The target is the plasmid stabilization protein of *Elstera cyanobacteriorum*, possibly a single domain of it; proteins with this name often belong to toxin-antitoxin systems that help bacteria keep their plasmids. Its sequence is: MGLAHRLLIRPVAETDLATLGDYLAARYGETVALGALSKIEHVAALITETPQLGRSLDEILQGIRCFPCGPSLIFYQVTDTAVDIVRVLDARRDWIKLLLSAL

The binding site combines a helical stretch from K39 to E49, the loop from T50 to S56, a strand carrying R65 to C69, and a few residues beyond it, including G70, P71, L73 and the A91 to W95 region. It is greasy in the middle, at L53, F67 and P68, and mostly basic around that, with K39, R55, R65, R92 and R93; E49 is an acidic exception.

The binder was a 71-residue miniprotein that met this site with its first and third helices. Its starting sequence was: MKLVRERRDQVSDAYVALVRAPGDPDVRQAFLDALSAFQAEIERLGGGTKEMQNIIEAYELQKAFGEEIMA

In silico complex, binder last:
């Protein structure tokens, strides 16, 4: 049995998740917000088990990968020991600009 | 191996397009076709690796989201 990657979440990605949760709770209610965050947590666990899950975006930012979850894109980097969640951004936004501005 | 990565990337791009145009049945069908093509390529290779099968499973979870939220 191989070693699993640890899941690390950057502070800016934690802020992304909090902002998403607050937005969804205000617009659709707390149950919807918690459900969406739970789906992201589940997908993040899949990413840690299978780091190649997301497509590479090296042409935008070296080492970055992304995988969609609902309307959001989860951006992450992979090291030998960890999956590092860099951002969680809505796919309908200009996420290339937002991704580059946060890094 | 290159074709498998291309199929994965095509599914990813098609899903993003669906999020951006959720009421478009042609875009939804394009996502379903891309996912089917990826799954067929994995089956043609004898089931692929566990990693490749996990990718398919992750997108299968996403099909319900597309139907549920984009109705």
């Amino acid at each position: 049995m191989g070693l699993a990657h640890r899941l690390l979440i950057r502070p800016v990605a934690e802020t992304d998740l909090a902002t998403l949760g607050d937005y969804l709770a205000a617009r659709y209610g707390e149950t919807v917000a918690l459900g969406a965050l739970s789906k992201i947590e589940h997908v993040a666990a899949l990413i840690t088990e299978t780091p190649q899950l997301g497509r590479s975006l090296d042409e935008i930012l070296q080492g970055i990968r992304c995988f969609p979850c609902g309307p959001s894109l989860i951006f992450y980097q992979v090291t030998d020991t960890a999956v590092d969640i860099v951002r969680v951004l809505d796919a309908r936004r200009d996420w290339i600009k937002l991704l580059l501005s946060a890094l | 191996m290159k074709l498998v990565r291309e199929r994965r990337d095509q599914v990813s791009d098609a899903y993003v397009a669906l999020v951006r145009a959720p009421g478009d049945p042609d875009v939804r069908q394009a996502f379903l076709d891309a996912l089917s093509a990826f799954q067929a390529e994995i089956e043609r290779l004898g089931g692929g690796t566990k990693e490749m099968q996990n990718i398919i499973e992750a997108y299968e979870l996403q099909k319900a989201f597309g139907e549920e939220i984009m109705a």

Every structure here was modelled, and whether a change helped, hurt or made no difference was likewise computed, not measured at the bench.

The first design changed S12I. S12, on helix 1, was a small polar residue resting against the target's R55. Binding of the binder after S12I was predicted to be far better than that of the starting design. I12 reached G54, R55, F67 and P68 of the target, while the binder's Y59 lost its contacts with F67 and P68. A larger, greasy side chain probably suited this partly hydrophobic patch better than serine. S12I was carried forward.

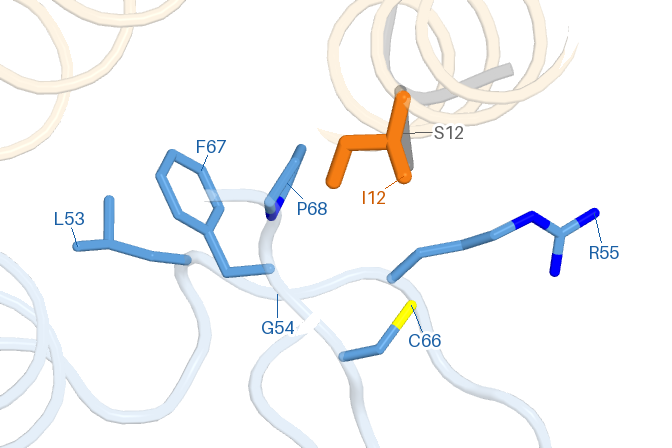
S12I on the binder, with the old side chain gray, the new one orange, and the target's L53, G54, R55, C66, F67 and P68 blue. Here and below, any dashes link polar atoms that lie close in one sampled model; only those that persist from model to model count as bonds in the text.

The next change, D9I, fell one turn earlier on helix 1, where D9 lay against the target's R55. Following D9I, the complex with the target was predicted to be far less stable. The model settled on no reliable placement for I9, so its contacts can't be read. Losing a negative charge beside an arginine is a likely part of the cost. The running best kept D9.

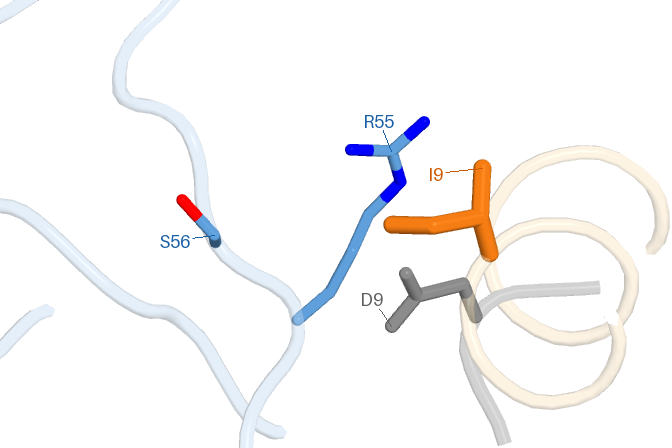
D9I laid onto the earlier design's pose, near the target's R55 and S56.

E51M moved to helix 3. In the running best, E51 had no lasting contact with the target, although it sat near T50. With E51M applied, contact with the target was expected to weaken greatly. M51 had no dependable position, and the contacts don't explain so large a loss. The change was dropped.

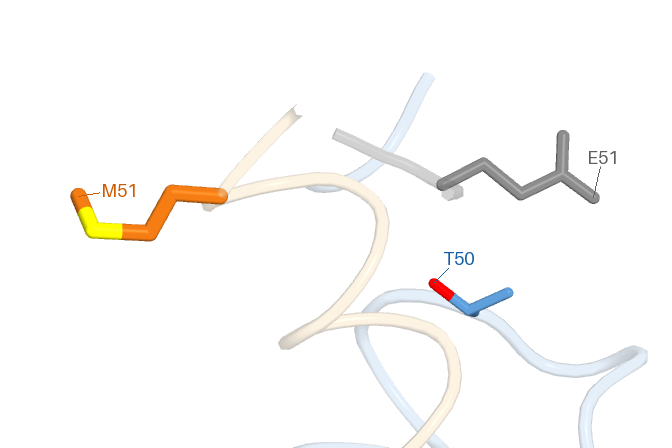
E51M laid onto the earlier design's pose, near the target's T50.

The same position was then given an aromatic ring, E51Y, again replacing a glutamate without a steady partner. Binding of the binder after E51Y was predicted to be far worse than that of the running best. Y51 could not be placed with confidence either. Both replacements removed a negative charge facing a largely basic site, which may matter even without a defined contact. E51 stayed.

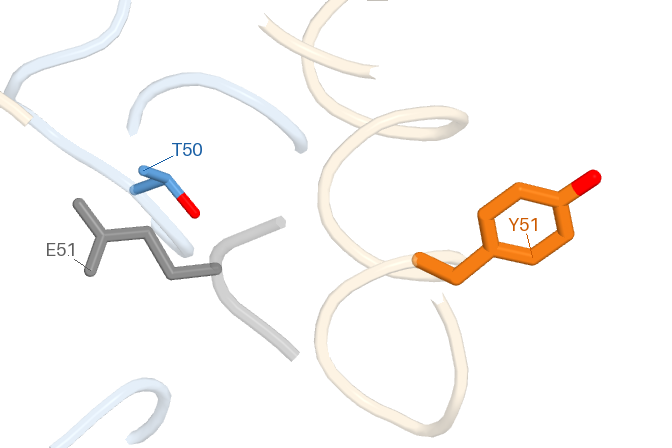
E51Y laid onto the earlier design's pose, near the target's T50.

D9H returned to the aspartate beside the target's R55, this time with a polar ring in place of an aliphatic chain. Following D9H, the complex was computed to be far less stable. H9 had no trustworthy placement. Like isoleucine, histidine lacks aspartate's negative charge, so the same inference about R55 holds. D9 remained in the running best.

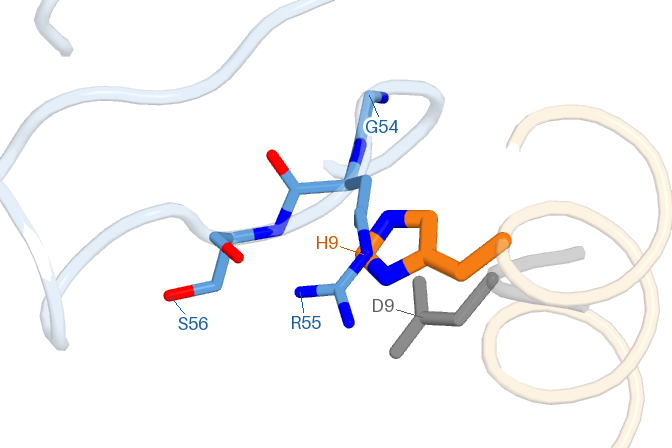
D9H laid onto the earlier design's pose, near the target's G54, R55 and S56.

D13E was a gentler change, one acid for another. D13, also on helix 1, both touched the target's R55 and formed a salt bridge with it. When D13E was applied, contact with the target was nonetheless predicted to weaken greatly. E13 kept the salt bridge and the contact with R55, and the binder's L61 even gained a contact with H42. The listed contacts therefore don't account for the result; the extra length of glutamate is the only obvious suspect. D13 was retained.

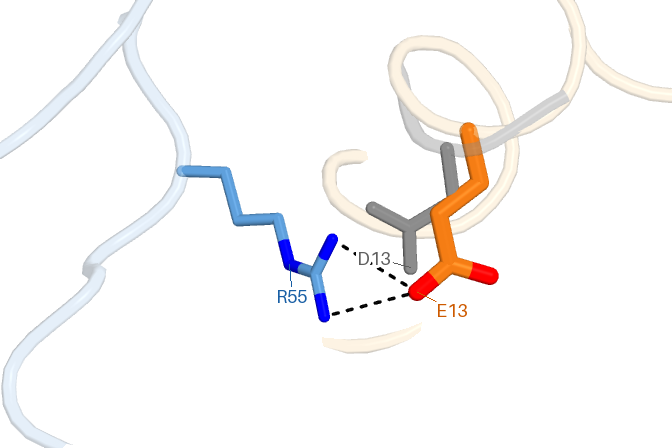
D13E on the binder, beside the target's R55.

Two helix 3 glutamates changed together in the next design, E51L and E57M. E51 had no steady contact, while E57 lay against the target's L46. Binding of the binder after this pair was modelled as far worse than that of the running best. Neither new side chain had a clear position. Two negative charges were lost at once, a plausible burden near a basic site, but the pair can't show how much each change contributed. Both were set aside.

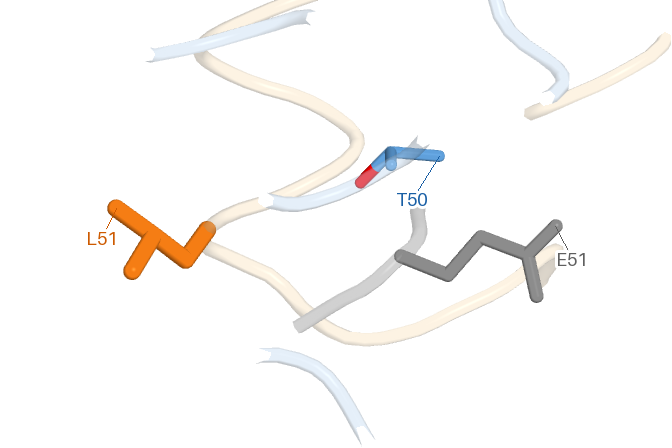
E51L, from the design that also carried E57M, laid onto the earlier design's pose near the target's T50.

Y15I altered the middle of helix 1. Y15 touched the target's P68 and G70 and made a side-chain hydrogen bond to the backbone of G70. Following Y15I, the complex was predicted to be far less stable. I15 kept only the contact with P68. Isoleucine has neither the ring nor the hydroxyl, so it could not replace the hydrogen bond, which probably explains some of the loss. Y15 stayed.

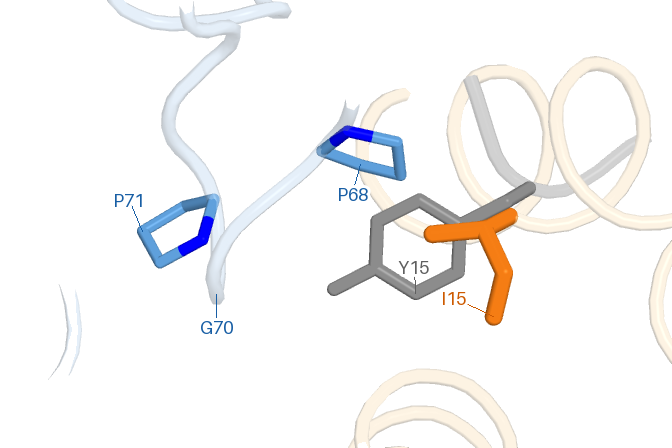
Y15I on the binder, near the target's P68, G70 and P71.

Next came V16L with E57L. V16, on helix 1, touched the target's L73, and E57 again lay against L46. With both applied, contact with the target was expected to weaken greatly. Neither leucine could be located reliably, so the contacts offer no explanation, and the two effects can't be separated. The running best was unchanged.

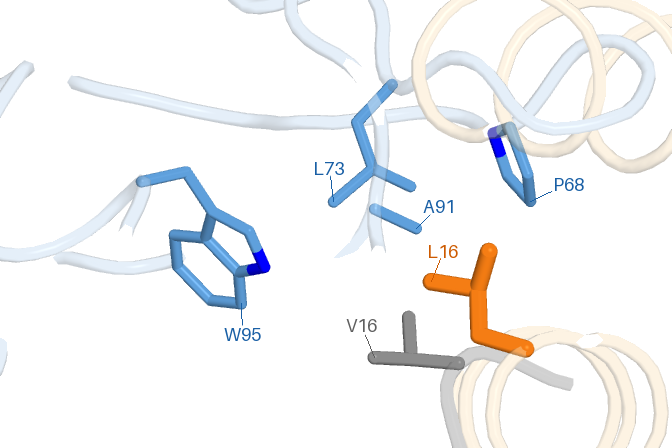
V16L, from the design that also carried E57L, laid onto the earlier design's pose near the target's P68, L73, A91 and W95.

E51Q and F65M were paired on helix 3. E51 still lacked a steady contact, whereas F65 sat against V43, P68 and C69 of the target. Binding of the binder after the pair was predicted to be far worse than that of the running best. The modelled positions of Q51 and M65 were too uncertain to interpret. A charge and an aromatic ring had both gone, and either loss, or both, could be responsible. Neither change was kept.

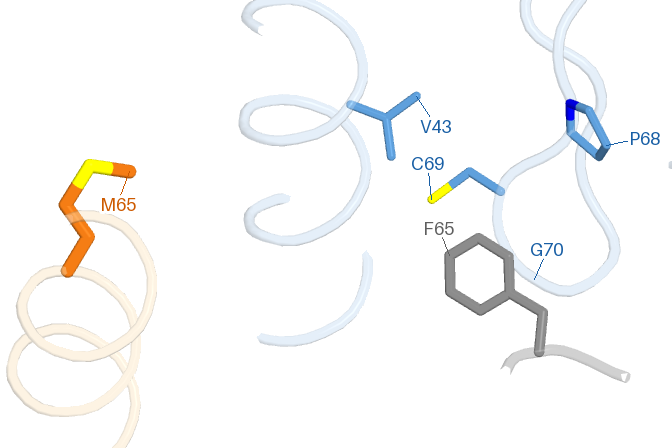
F65M, from the design that also carried E51Q, laid onto the earlier design's pose near the target's V43, P68, C69 and G70.

I55Y followed, also on helix 3. I55 made only a marginal contact with the target's L53. Following I55Y, the complex was computed to be more stable, a plain gain rather than a large one. Y55 rested more fully on L53 and hydrogen-bonded to the backbone of Q52, though the binder's A58 lost its own contact with L53. A tyrosine can offer both a greasy ring and a polar hydroxyl, which likely suits a leucine beside exposed backbone. The running best now carried S12I and I55Y.

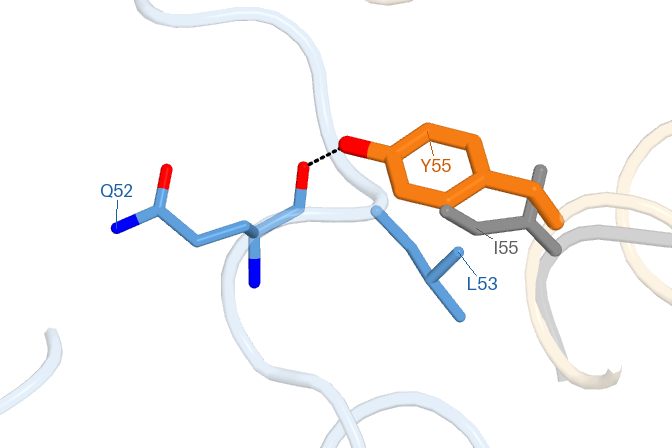
I55Y on the binder, near the target's Q52 and L53.

F65I tested the helix 3 phenylalanine alone. F65 touched the target's P68, C69 and G70. When F65I was applied, contact with the target was predicted to weaken greatly. I65 kept only G70, although A58 regained L53. The smaller, non-aromatic side chain probably covers too little of this surface. F65 was kept.

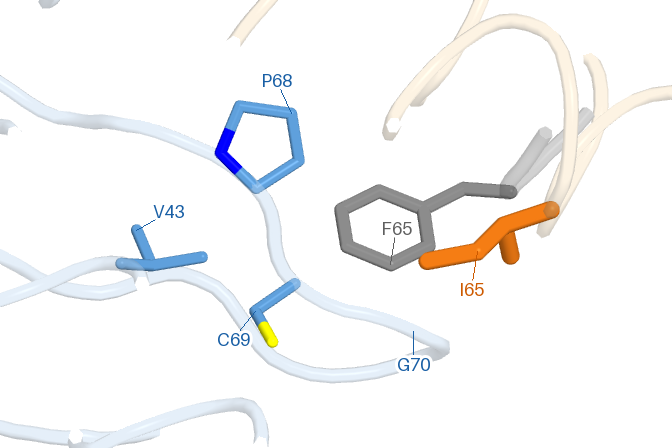
F65I on the binder, near the target's V43, P68, C69 and G70.

R20Q lay toward the end of helix 1. R20 made side-chain hydrogen bonds to the backbone of A91 and R93 and rested on R92, all on the target. Binding of the binder after R20Q was predicted to be about on par with that of the running best. Q20 kept the bond to A91 and the contact with R92 but lost the bond to R93. Glutamine is still polar enough to hydrogen-bond, which may be why so little changed. With no gain, R20 stayed.

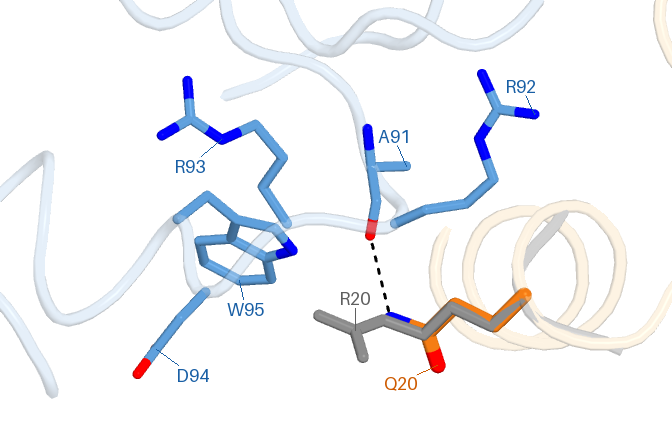
R20Q on the binder, near the target's A91, R92, R93, D94 and W95.

E68R reversed a charge near the end of helix 3, where E68 formed a salt bridge with the target's K39. Following E68R, the complex was modelled as about equally stable. R68 now sat near a like charge, and F65 exchanged its contacts with P68 and C69 for one with P71. On the other side of the ledger, N54 gained a hydrogen bond to E49 and A58 a contact with L53. Those gains may have offset the lost charge pairing. The running best stayed as it was.

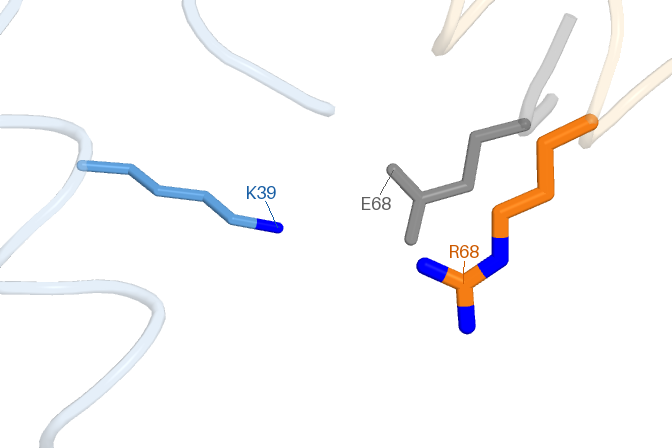
E68R on the binder, near the target's K39.

I12E put a charge where isoleucine touched the target's G54, R55, F67 and P68. With I12E applied, contact with the target was expected to weaken greatly. E12 gained a hydrogen bond to the backbone of R55 and still touched R55 and P68, but it lost G54 and F67. A charged side chain is probably a poor match for the greasy part of this patch, even with an arginine nearby. I12 was retained.

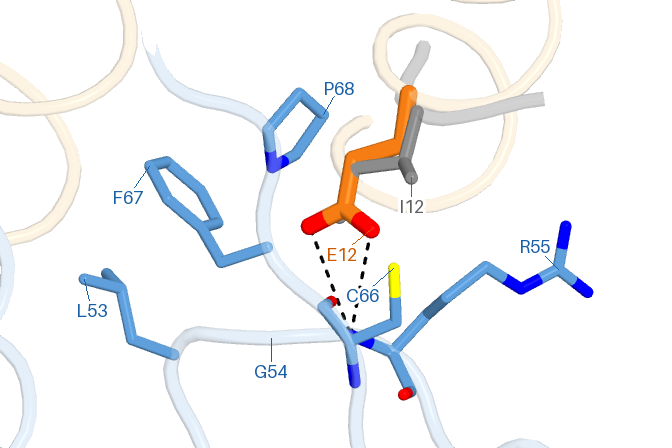
I12E on the binder, near the target's L53, G54, R55, C66, F67 and P68.

K50L and Y55E came together on helix 3. K50 formed a salt bridge with the target's E49, and Y55 touched L53 while bonding to the backbone of Q52. Binding of the binder after the two changes was predicted to be far worse than that of the running best. Neither residue had a firm placement. The design gave up a charge matched to E49 and a ring suited to L53, but the share of each is unknown. Both originals stayed.

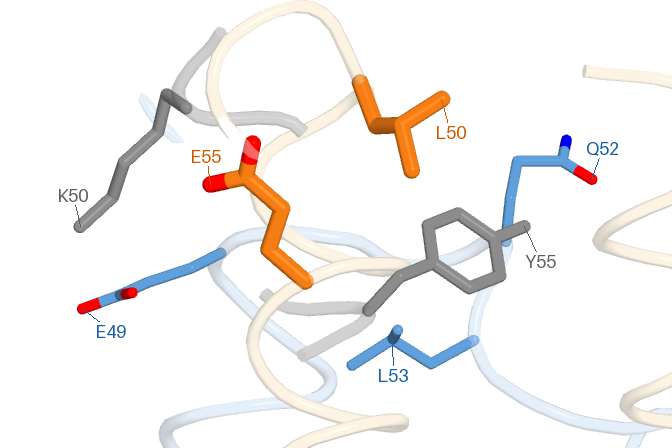
K50L and Y55E laid onto the earlier design's pose, near the target's E49, Q52 and L53.

R8S and I12V both trimmed helix 1. R8 hydrogen-bonded to the backbone of Q52 and touched L53 and G54, though it sat close to the like-charged R65; I12 covered G54, R55, F67 and P68. Following the pair, the complex was computed to be about equally stable. S8 barely reached L53, and V12 kept only R55 and P68, while N54 gained a hydrogen bond to E49. Valine is still greasy, and losing R8 also removed a charge clash, so the losses may have been partly balanced. Neither change was adopted.

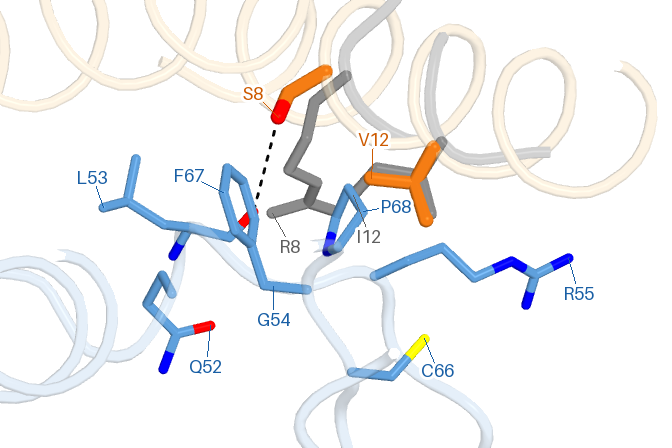
R8S and I12V on the binder, near the target's Q52, L53, G54, R55, C66, F67 and P68.

V16I and Q62M were the last pair. V16 touched the target's L73 from helix 1, and Q62 touched F67 and P68 from helix 3. When both were applied, contact with the target was predicted to strengthen, again by a plain margin. I16 and M62 touched the same target residues as before. Elsewhere, R8 gained a hydrogen bond to the backbone of L53 and a contact with R55, A58 regained L53, and Y55 lost its bond to Q52. Greasier side chains against L73, F67 and P68 are a reasonable explanation, though the pair doesn't reveal which change helped. Both were carried forward.

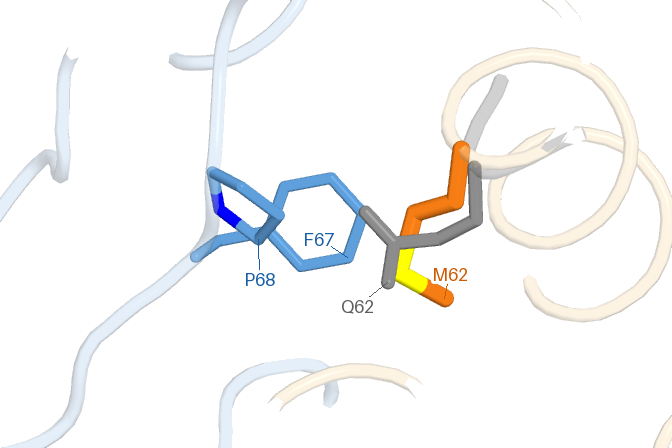
Q62M, from the design that also carried V16I, near the target's F67 and P68.

That last design was the overall best, combining S12I, V16I, I55Y and Q62M, and it was predicted to bind far better than the starting design. Its sequence was: MKLVRERRDQVIDAYIALVRAPGDPDVRQAFLDALSAFQAEIERLGGGTKEMQNYIEAYELMKAFGEEIMA

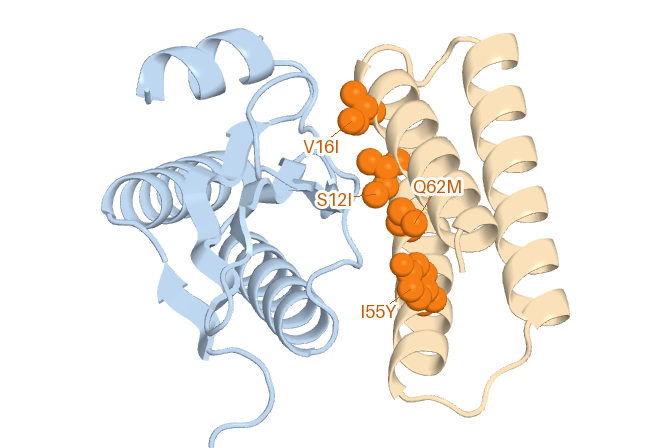
The whole final complex, with the target pale blue, the binder pale orange, and the side chains that differ from the start shown as orange spheres.

Taken together, the predictions favor a binder that is greasy at the center of this site and acidic beside R55. Position 12 wants an aliphatic side chain over R55, F67 and P68: isoleucine far outperformed serine and glutamate, and valine appeared tolerable, though it was tried only alongside R8S. Positions 16 and 62 seem to suit isoleucine and methionine against L73, F67 and P68, with the credit still shared between them.

Aromatic residues carry much of the rest. Y15 is favored at P68 and G70, F65 at the surface around P68 and C69, and Y55 at L53. Replacing either Y15 or F65 with isoleucine was predicted to be very costly.

Near R55, the predictions favor aspartate at both 9 and 13; even glutamate at 13 fared badly, for reasons the contacts leave open. E51 is also best left alone, since both single replacements were strongly disfavored despite its lack of a steady contact. K50 and E57 look worth keeping, but they were changed only in pairs, so that advice is tentative. Positions 20 and 68 are more forgiving: R20Q and E68R made little predicted difference. Position 8 may be forgiving too, though it was never tested alone.

What to avoid, then, is a charge in the greasy center, the loss of the acids facing R55, and the replacement of the key aromatic rings with smaller aliphatic side chains.